The target is a bacterial YbgC/FadM family acyl-CoA thioesterase.

Target sequence: MQIRVYYEDTDTGGIVYHSNYLNFCERARSETFFQKGLSPDMPTGGFVVKKIIANYLKPAKLGDLLDVKSSLKQIKAASFILIQSVYKDDIKLFEAEIILAYINREGHPQKIEDELKEIIVSLFDG

Starting nanobody, numbered sequentially along the chain: EVQLVESGGGLVEAGGSLRLSCVASGLTSSIKVMAWFRQVPGQEREFVSHINTSDGSTYYADSVKGRFTISRDNAKNAMYLQMNELKPDDTAVYYCAAARFPFLIAIGEIAYPFWGQGTQVTVSS

Predicted structure:
């Protein structure tokens, strides 16, 4: 998924503010669903970020065209783990391990249905 | 396992109507969404409409809105597509599809593990 860096994404020093890499990652996750004709909004609940381990390798700046890549690391009973990386050209700028917990409408963890697990694998395993 | 059988296809003149049927059999209690797709040879399958099996909510592709109506008879495990004001561009093989996971909007084939064999609809000018 490609993202252009705009003024709103940068700090006063003209580089991408660190939290905005996480927003880029969220857009990429949601776009993976949309590009396959799915809404990530589900009547059973949804996925929320439980944990992020982020590495900030090189800065991105105003006007950069970034490529966000997502790969499935692991799928568990009530969560799955993505590795999401942000590139400028072929240079990796950012990488994060992101744990997504499956939460019901009442805010409690729930088991990922087998049918949904198969779809997650199809969306992100590749 | 779920099996889907379409019927009701045929030849019709532009401006005419057809009603397609899809009957589900097997482990039908697991079905949460049923859908119609269509395919012109050499093209990808195109989403037409889907219906939620529990609350009856419907969703339509823009190309068929106002002309096509999807409906369901839960007692018969059947889904219908009423096609009115048919155009030559509606000529395709129409497929019934079913899903076990209830995405609110599921216009991609990835959502549907179960498919029928298709029924031909031909609209002559």
């Amino acid at each position: 998924m490609q993202i252009r860096v705009y003024y709103e994404d940068t700090d006063t020093g003209g580089i991408v503010y660190h939290s905005n890499y996480l927003n880029f990652c969220e857009r990429a996750r949601s776009e993976t669903f949309f590009q396959k004709g799915l809404s990530p909004d589900m009547p059973t609940g949804g996925f929320v970020v439980k944990k992020i381990i982020a590495n900030y390798l090189k800065p991105a700046k105003l006007g950069d065209l970034l490529d966000v890549k997502s790969s499935l690391k692991q799928i568990k009973a009530a969560s799955f783990i993505l590795i999401q990386s942000v590139y400028k050209d072929d240079i990796k700028l950012f990488e994060a391990e992101i744990i997504l917990a499956y939460i019901n409408r009442e805010g409690h963890p729930q088991k990922i249905e087998d049918e949904l697990k198969e779809i997650i694998v199809s969306l992100f395993d590749g | 396992e779920v099996q889907l059988v379409e019927s009701g296809g045929g030849l019709v003149e532009a401006g005419g109507s057809l009603r397609l049927s899809c009957v589900a059999s097997g482990l039908t209690s697991s079905i949460k969404v049923m859908a119609w797709f269509r395919q012109v040879p050499g093209q990808e399958r195109e989403f037409v409409s889907h219906i939620n099996t529990s609350d009856g909510s419907t969703y339509y592709a823009d190309s068929v809105k106002g002309r096509f109506t999807i409906s369901r008879d839960n007692a018969k495990n059947a889904m219908y597509l009423q096609m009115n004001e048919l155009k030559p561009d509606d000529t395709a093989v129409y497929y019934c599809a079913a899903a076990r996971f209830p995405f609110l909007i599921a216009i991609g084939e990835i959502a549907y593990p179960f498919w029928g064999q298709g029924t031909q609809v031909t609209v002559s000018s």

All structures and binding effects described here are computed rather than measured.

The starting nanobody serves as the reference for the first design, which makes two CDR3 substitutions, F101→L and G108→D. F101 rests against target M42, E113, E115 and L116, while G108 shares a backbone hydrogen bond with target G37. Due to these substitutions, the predicted interaction is severely undermined. No reliable binding geometry emerges. Leucine may cover less surface than the ring, or aspartate may disturb a backbone conformation suited to glycine, but the two effects cannot be separated.

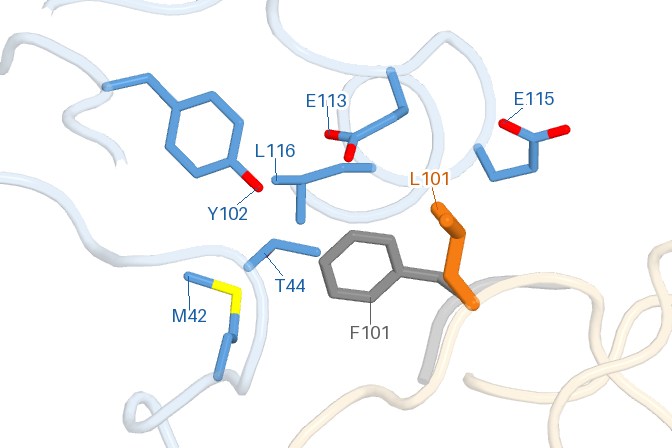
F101→L, overlaid on the reference pose near target M42, E113, E115 and L116, with the old side chain gray, the new one orange and target residues blue. In every panel, a dashed line is a polar contact in that particular model; the discussion ignores those that don't recur across predictions.

The next design combines F103→T with L104→W. F103 sits among the target's hydrophobic F33, L38, M42 and I119, and L104 lies against target D41 and P43. For this variant, the interface is predicted to bind far worse. Its contacts are uncertain. A small, polar threonine would plausibly leave the hydrophobic patch unfilled, although the bulk of tryptophan could also contribute.

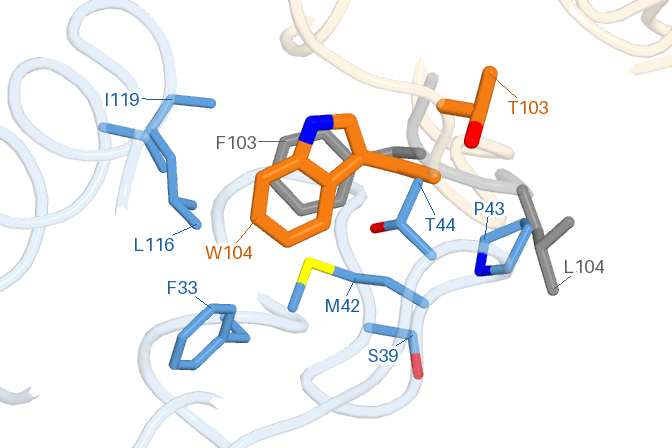
F103→T and L104→W, with target F33, M42, P43 and I119.

L104→K, made alone, replaces the same leucine beside target D41 and P43. As a result, predicted affinity increases, and this design becomes the reference. Lysine keeps both contacts and adds a salt bridge to D41. Its methylene groups probably stand in for leucine, while the charge pairing appears to outweigh the proximity of the target's positively charged R105.

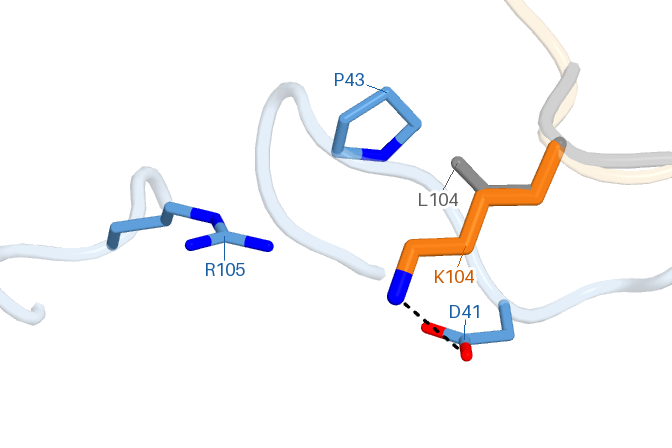
L104→K, with target D41, P43 and R105.

With K104 in place, P102→R removes a proline that lies against target P43. Due to this substitution, the modelled interaction is greatly weakened. The nanobody cannot be placed with confidence, so contacts offer no explanation. One possibility is that this version of the loop depends on proline's restricted backbone.

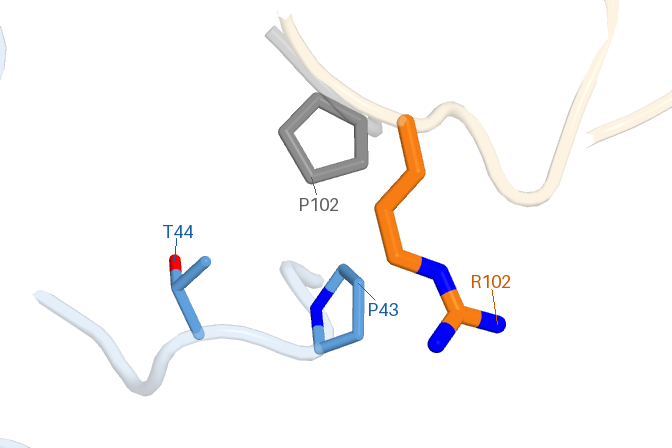
P102→R, overlaid on the reference pose beside target P43 and T44.

I107→T alters a residue that both rests on target G37 and hydrogen-bonds to it, backbone to backbone. The variant is expected to bind far worse, and it has no dependable pose. Threonine retains the branched shape and the backbone groups, which suggests that isoleucine's larger nonpolar surface helps seat this segment.

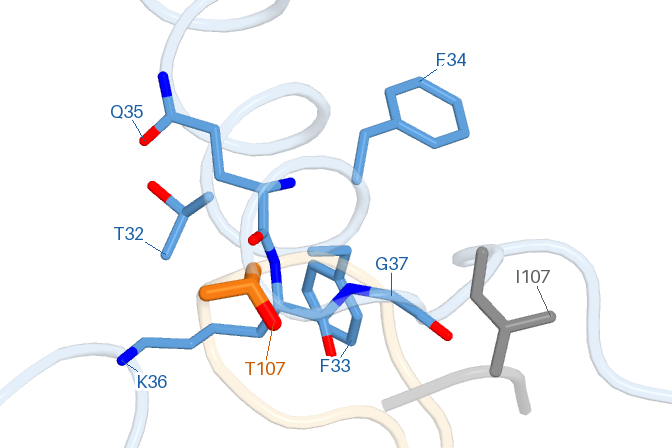
I107→T, overlaid on the reference pose near target F33, K36 and G37.

P102→R and I107→T are then made together, changing the residues that meet target P43 and G37, respectively. As a result, computed affinity falls sharply. The binding geometry is again unresolved, and neither substitution appears to compensate for the other.

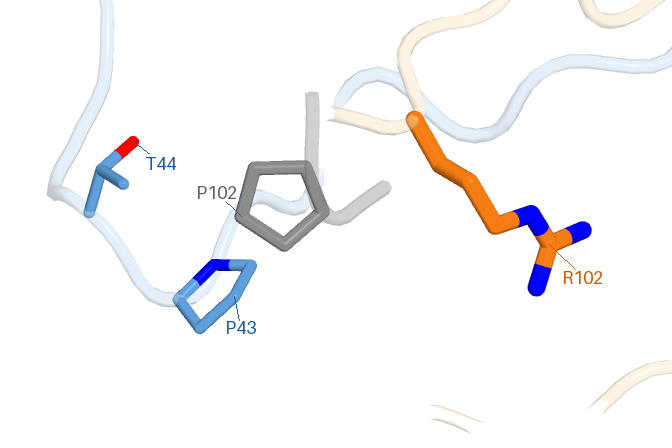
P102→R in the double variant, overlaid on the reference pose beside target P43 and T44.

Another design pairs F101→D with A106→Q. In the reference, F101 contacts target M42, E113, E115 and L116, and its backbone hydrogen-bonds to E115, whereas A106 only grazes target G37 and L38. Due to the pair, the predicted interaction is strongly undermined. No new contacts can be assigned. Exchanging an aromatic ring for a negative charge beside two glutamates is a likely cause, though the glutamine is not tested separately.

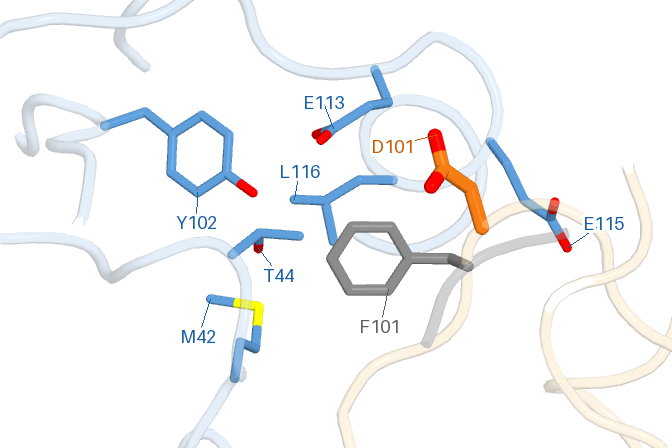
F101→D, overlaid on the reference pose near target M42, E113, E115 and L116.

R100→Q and F103→V follow. R100 lies against target E115, forming a salt bridge and a backbone hydrogen bond, and F103 now contacts target F33, L38, M42, L116 and I119. For this variant, modelled binding is far worse, with no trustworthy placement. Glutamine cannot form the salt bridge and valine has much less reach than phenylalanine, so either loss might be responsible.

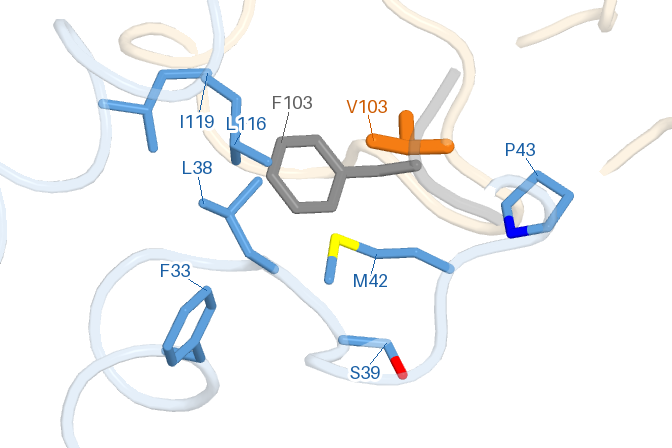
F103→V, overlaid on the reference pose among target F33, L38, M42, L116 and I119.

A111→G removes the methyl group from a residue in only marginal contact with target L38, E115 and I119. As a result, predicted affinity decreases steeply. The pose becomes uncertain, and such light contacts do not explain so large a loss. Glycine may make the loop too flexible.

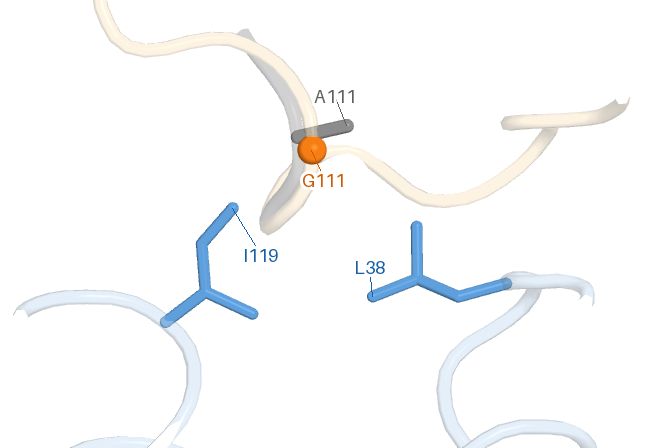
A111→G, with target L38 and I119.

I107→L and A111→R change both the isoleucine on target G37 and that alanine near target L38, E115 and I119. Due to these substitutions, the computed interaction is badly undermined. The complex has no well-defined arrangement. Arginine may be too large for the space beside these mostly nonpolar residues, and leucine's different branching may fit G37 less well.

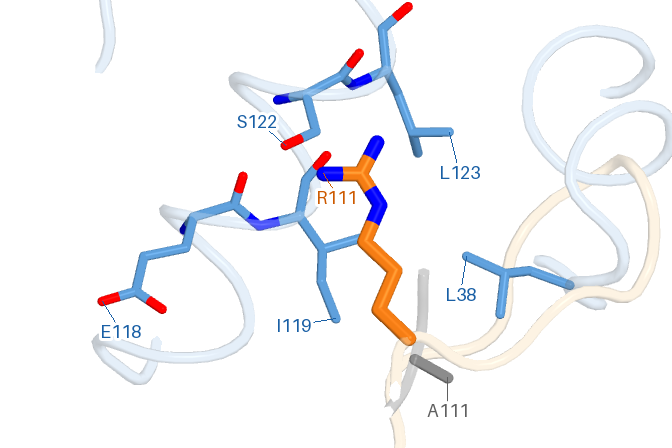
A111→R, overlaid on the reference pose near target L38, E118, I119, S122 and L123.

The next design introduces K104→Y and I105→R. K104 contacts target D41 and P43, pairing with the aspartate but lying near target R105, while I105 shares a backbone hydrogen bond with target S39. For this variant, the interface is predicted to bind better, and both substitutions enter the reference. Y104 spreads across target D41, M42 and P43 and hydrogen-bonds to target R105. The binder's own R105 only brushes target G37 and L38, without the bond to S39, and F103 loses its contact with target L116. Broader packing and relief of charge repulsion may more than repay the lost salt bridge, although no design isolates the tyrosine's share.

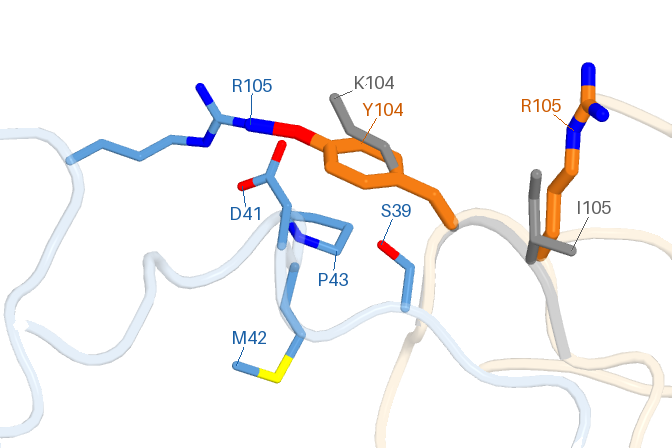
Binder K104→Y and I105→R, with target S39, D41, M42, P43 and R105.

On this background, I31→L in CDR1 is combined with P102→R. I31 has no persistent contact with the target, and P102 now only skims target M42, P43 and T44. As a result of the pair, predicted affinity increases, and this design becomes the reference. L31 still makes no steady contact, while R102 lies against target P43. Elsewhere, F103 regains target L116, Y104 adds a backbone hydrogen bond with target D41, and binder R105 settles against target L38. The contrast with the earlier P102→R designs suggests a dependence on context: the new residues at 104 and 105 may let the loop accommodate arginine, or L31 may help indirectly.

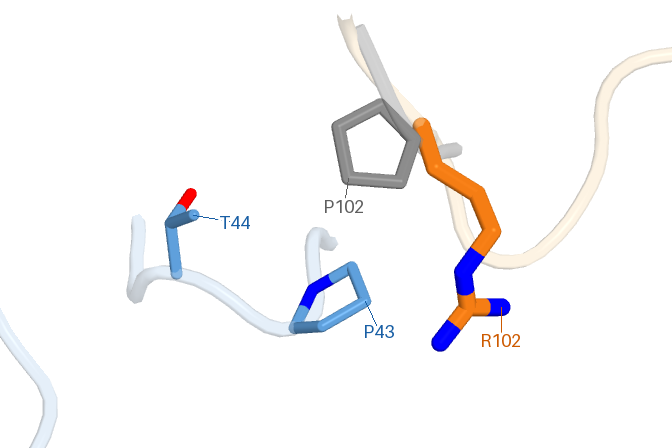
P102→R, with target P43 and T44.

P113→E replaces a binder proline that rests against target E115. Due to this substitution, the modelled interaction is severely weakened. No credible pose is available, but repulsion between the two glutamates is a reasonable explanation, as is lost rigidity near the end of CDR3.

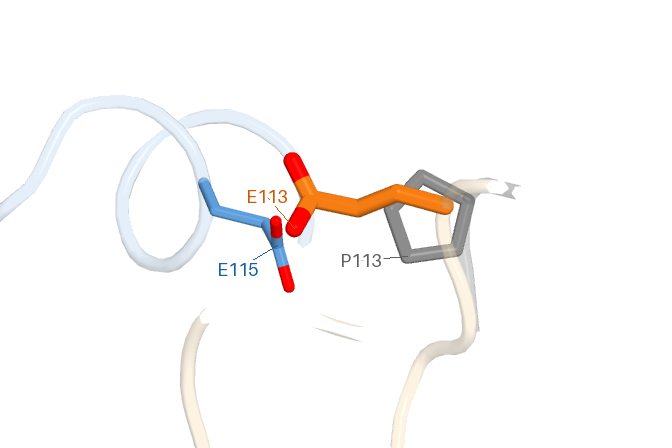
P113→E, overlaid on the reference pose beside target E115.

Y104→G is next paired with A111→L. Y104 covers target D41, M42 and P43 and hydrogen-bonds to target D41 and R105, whereas A111 scarcely reaches target L38, E115 and I119. The variant is predicted to bind far worse, and its contacts cannot be established. Glycine gives up everything the tyrosine side chain provides, and leucine may crowd position 111, so either or both could account for the decline.

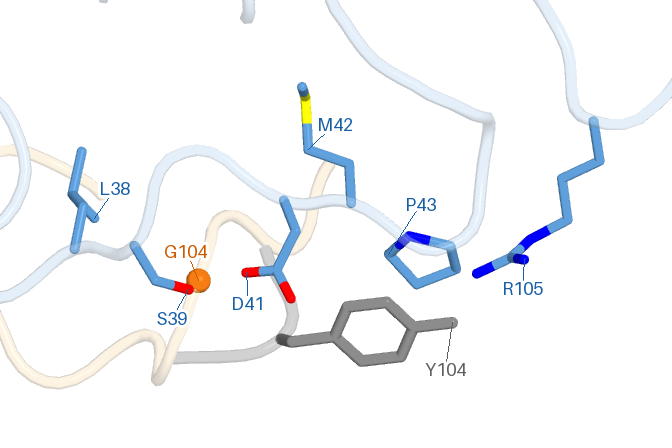
Y104→G, overlaid on the reference pose near target D41, M42, P43 and R105.

R100→K and F114→Y both involve target E115, which forms a hydrogen bond with the backbone of R100 and is lightly touched by F114. With these substitutions, computed affinity holds about level, and the reference is unchanged. K100 keeps the hydrogen bond and Y114 remains peripheral. Both are probably tolerated because they conserve side-chain character, and the bond at position 100 does not require arginine.

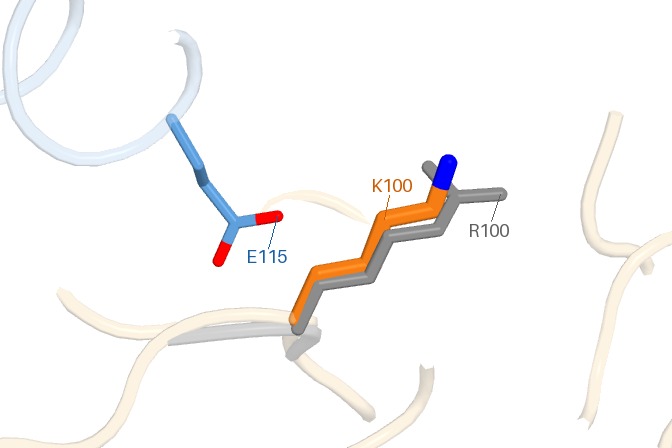
R100→K, with target E115.

The best design overall therefore carries I31→L, P102→R, L104→Y and I105→R. It is predicted to bind far better than the starting nanobody, and its interface is modelled with confidence.

Final sequence: EVQLVESGGGLVEAGGSLRLSCVASGLTSSLKVMAWFRQVPGQEREFVSHINTSDGSTYYADSVKGRFTISRDNAKNAMYLQMNELKPDDTAVYYCAAARFRFYRAIGEIAYPFWGQGTQVTVSS

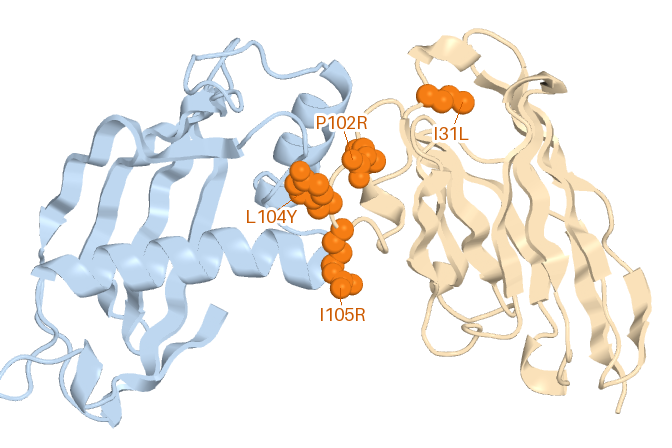
The final complex, with the target pale blue, the binder pale orange and the side chains that differ from the start shown as orange spheres.

Against this target, the predictions favor an interface carried by CDR3, with large nonpolar side chains at its center. F103 fills the patch formed by target F33, L38, M42, L116 and I119, and F101 spans target M42, E113, E115 and L116. I107 covers target G37, while I110, which is never varied, meets target L38, S122 and L123. Backbone hydrogen bonds align the loop, linking R100 and F101 to target E115, Y104 to target D41, and I107 and G108 to target G37. In the final complex, binder R105 also bonds through its backbone to target S39.

At position 104, the predictions favor a side chain that combines packing with a polar tip, as lysine does and as tyrosine does in the best design, where arginine accompanies it at 105. Arginine at 102 is favored only in the company of L31, Y104 and binder R105, and position 100 appears to accept either arginine or lysine. Single substitutions argue against threonine at 107, glycine at 111 and glutamate at 113. Paired substitutions argue, less directly, against shrinking the aromatic residues at 101, 103 and 104, placing aspartate at 101 or 108, and enlarging A111.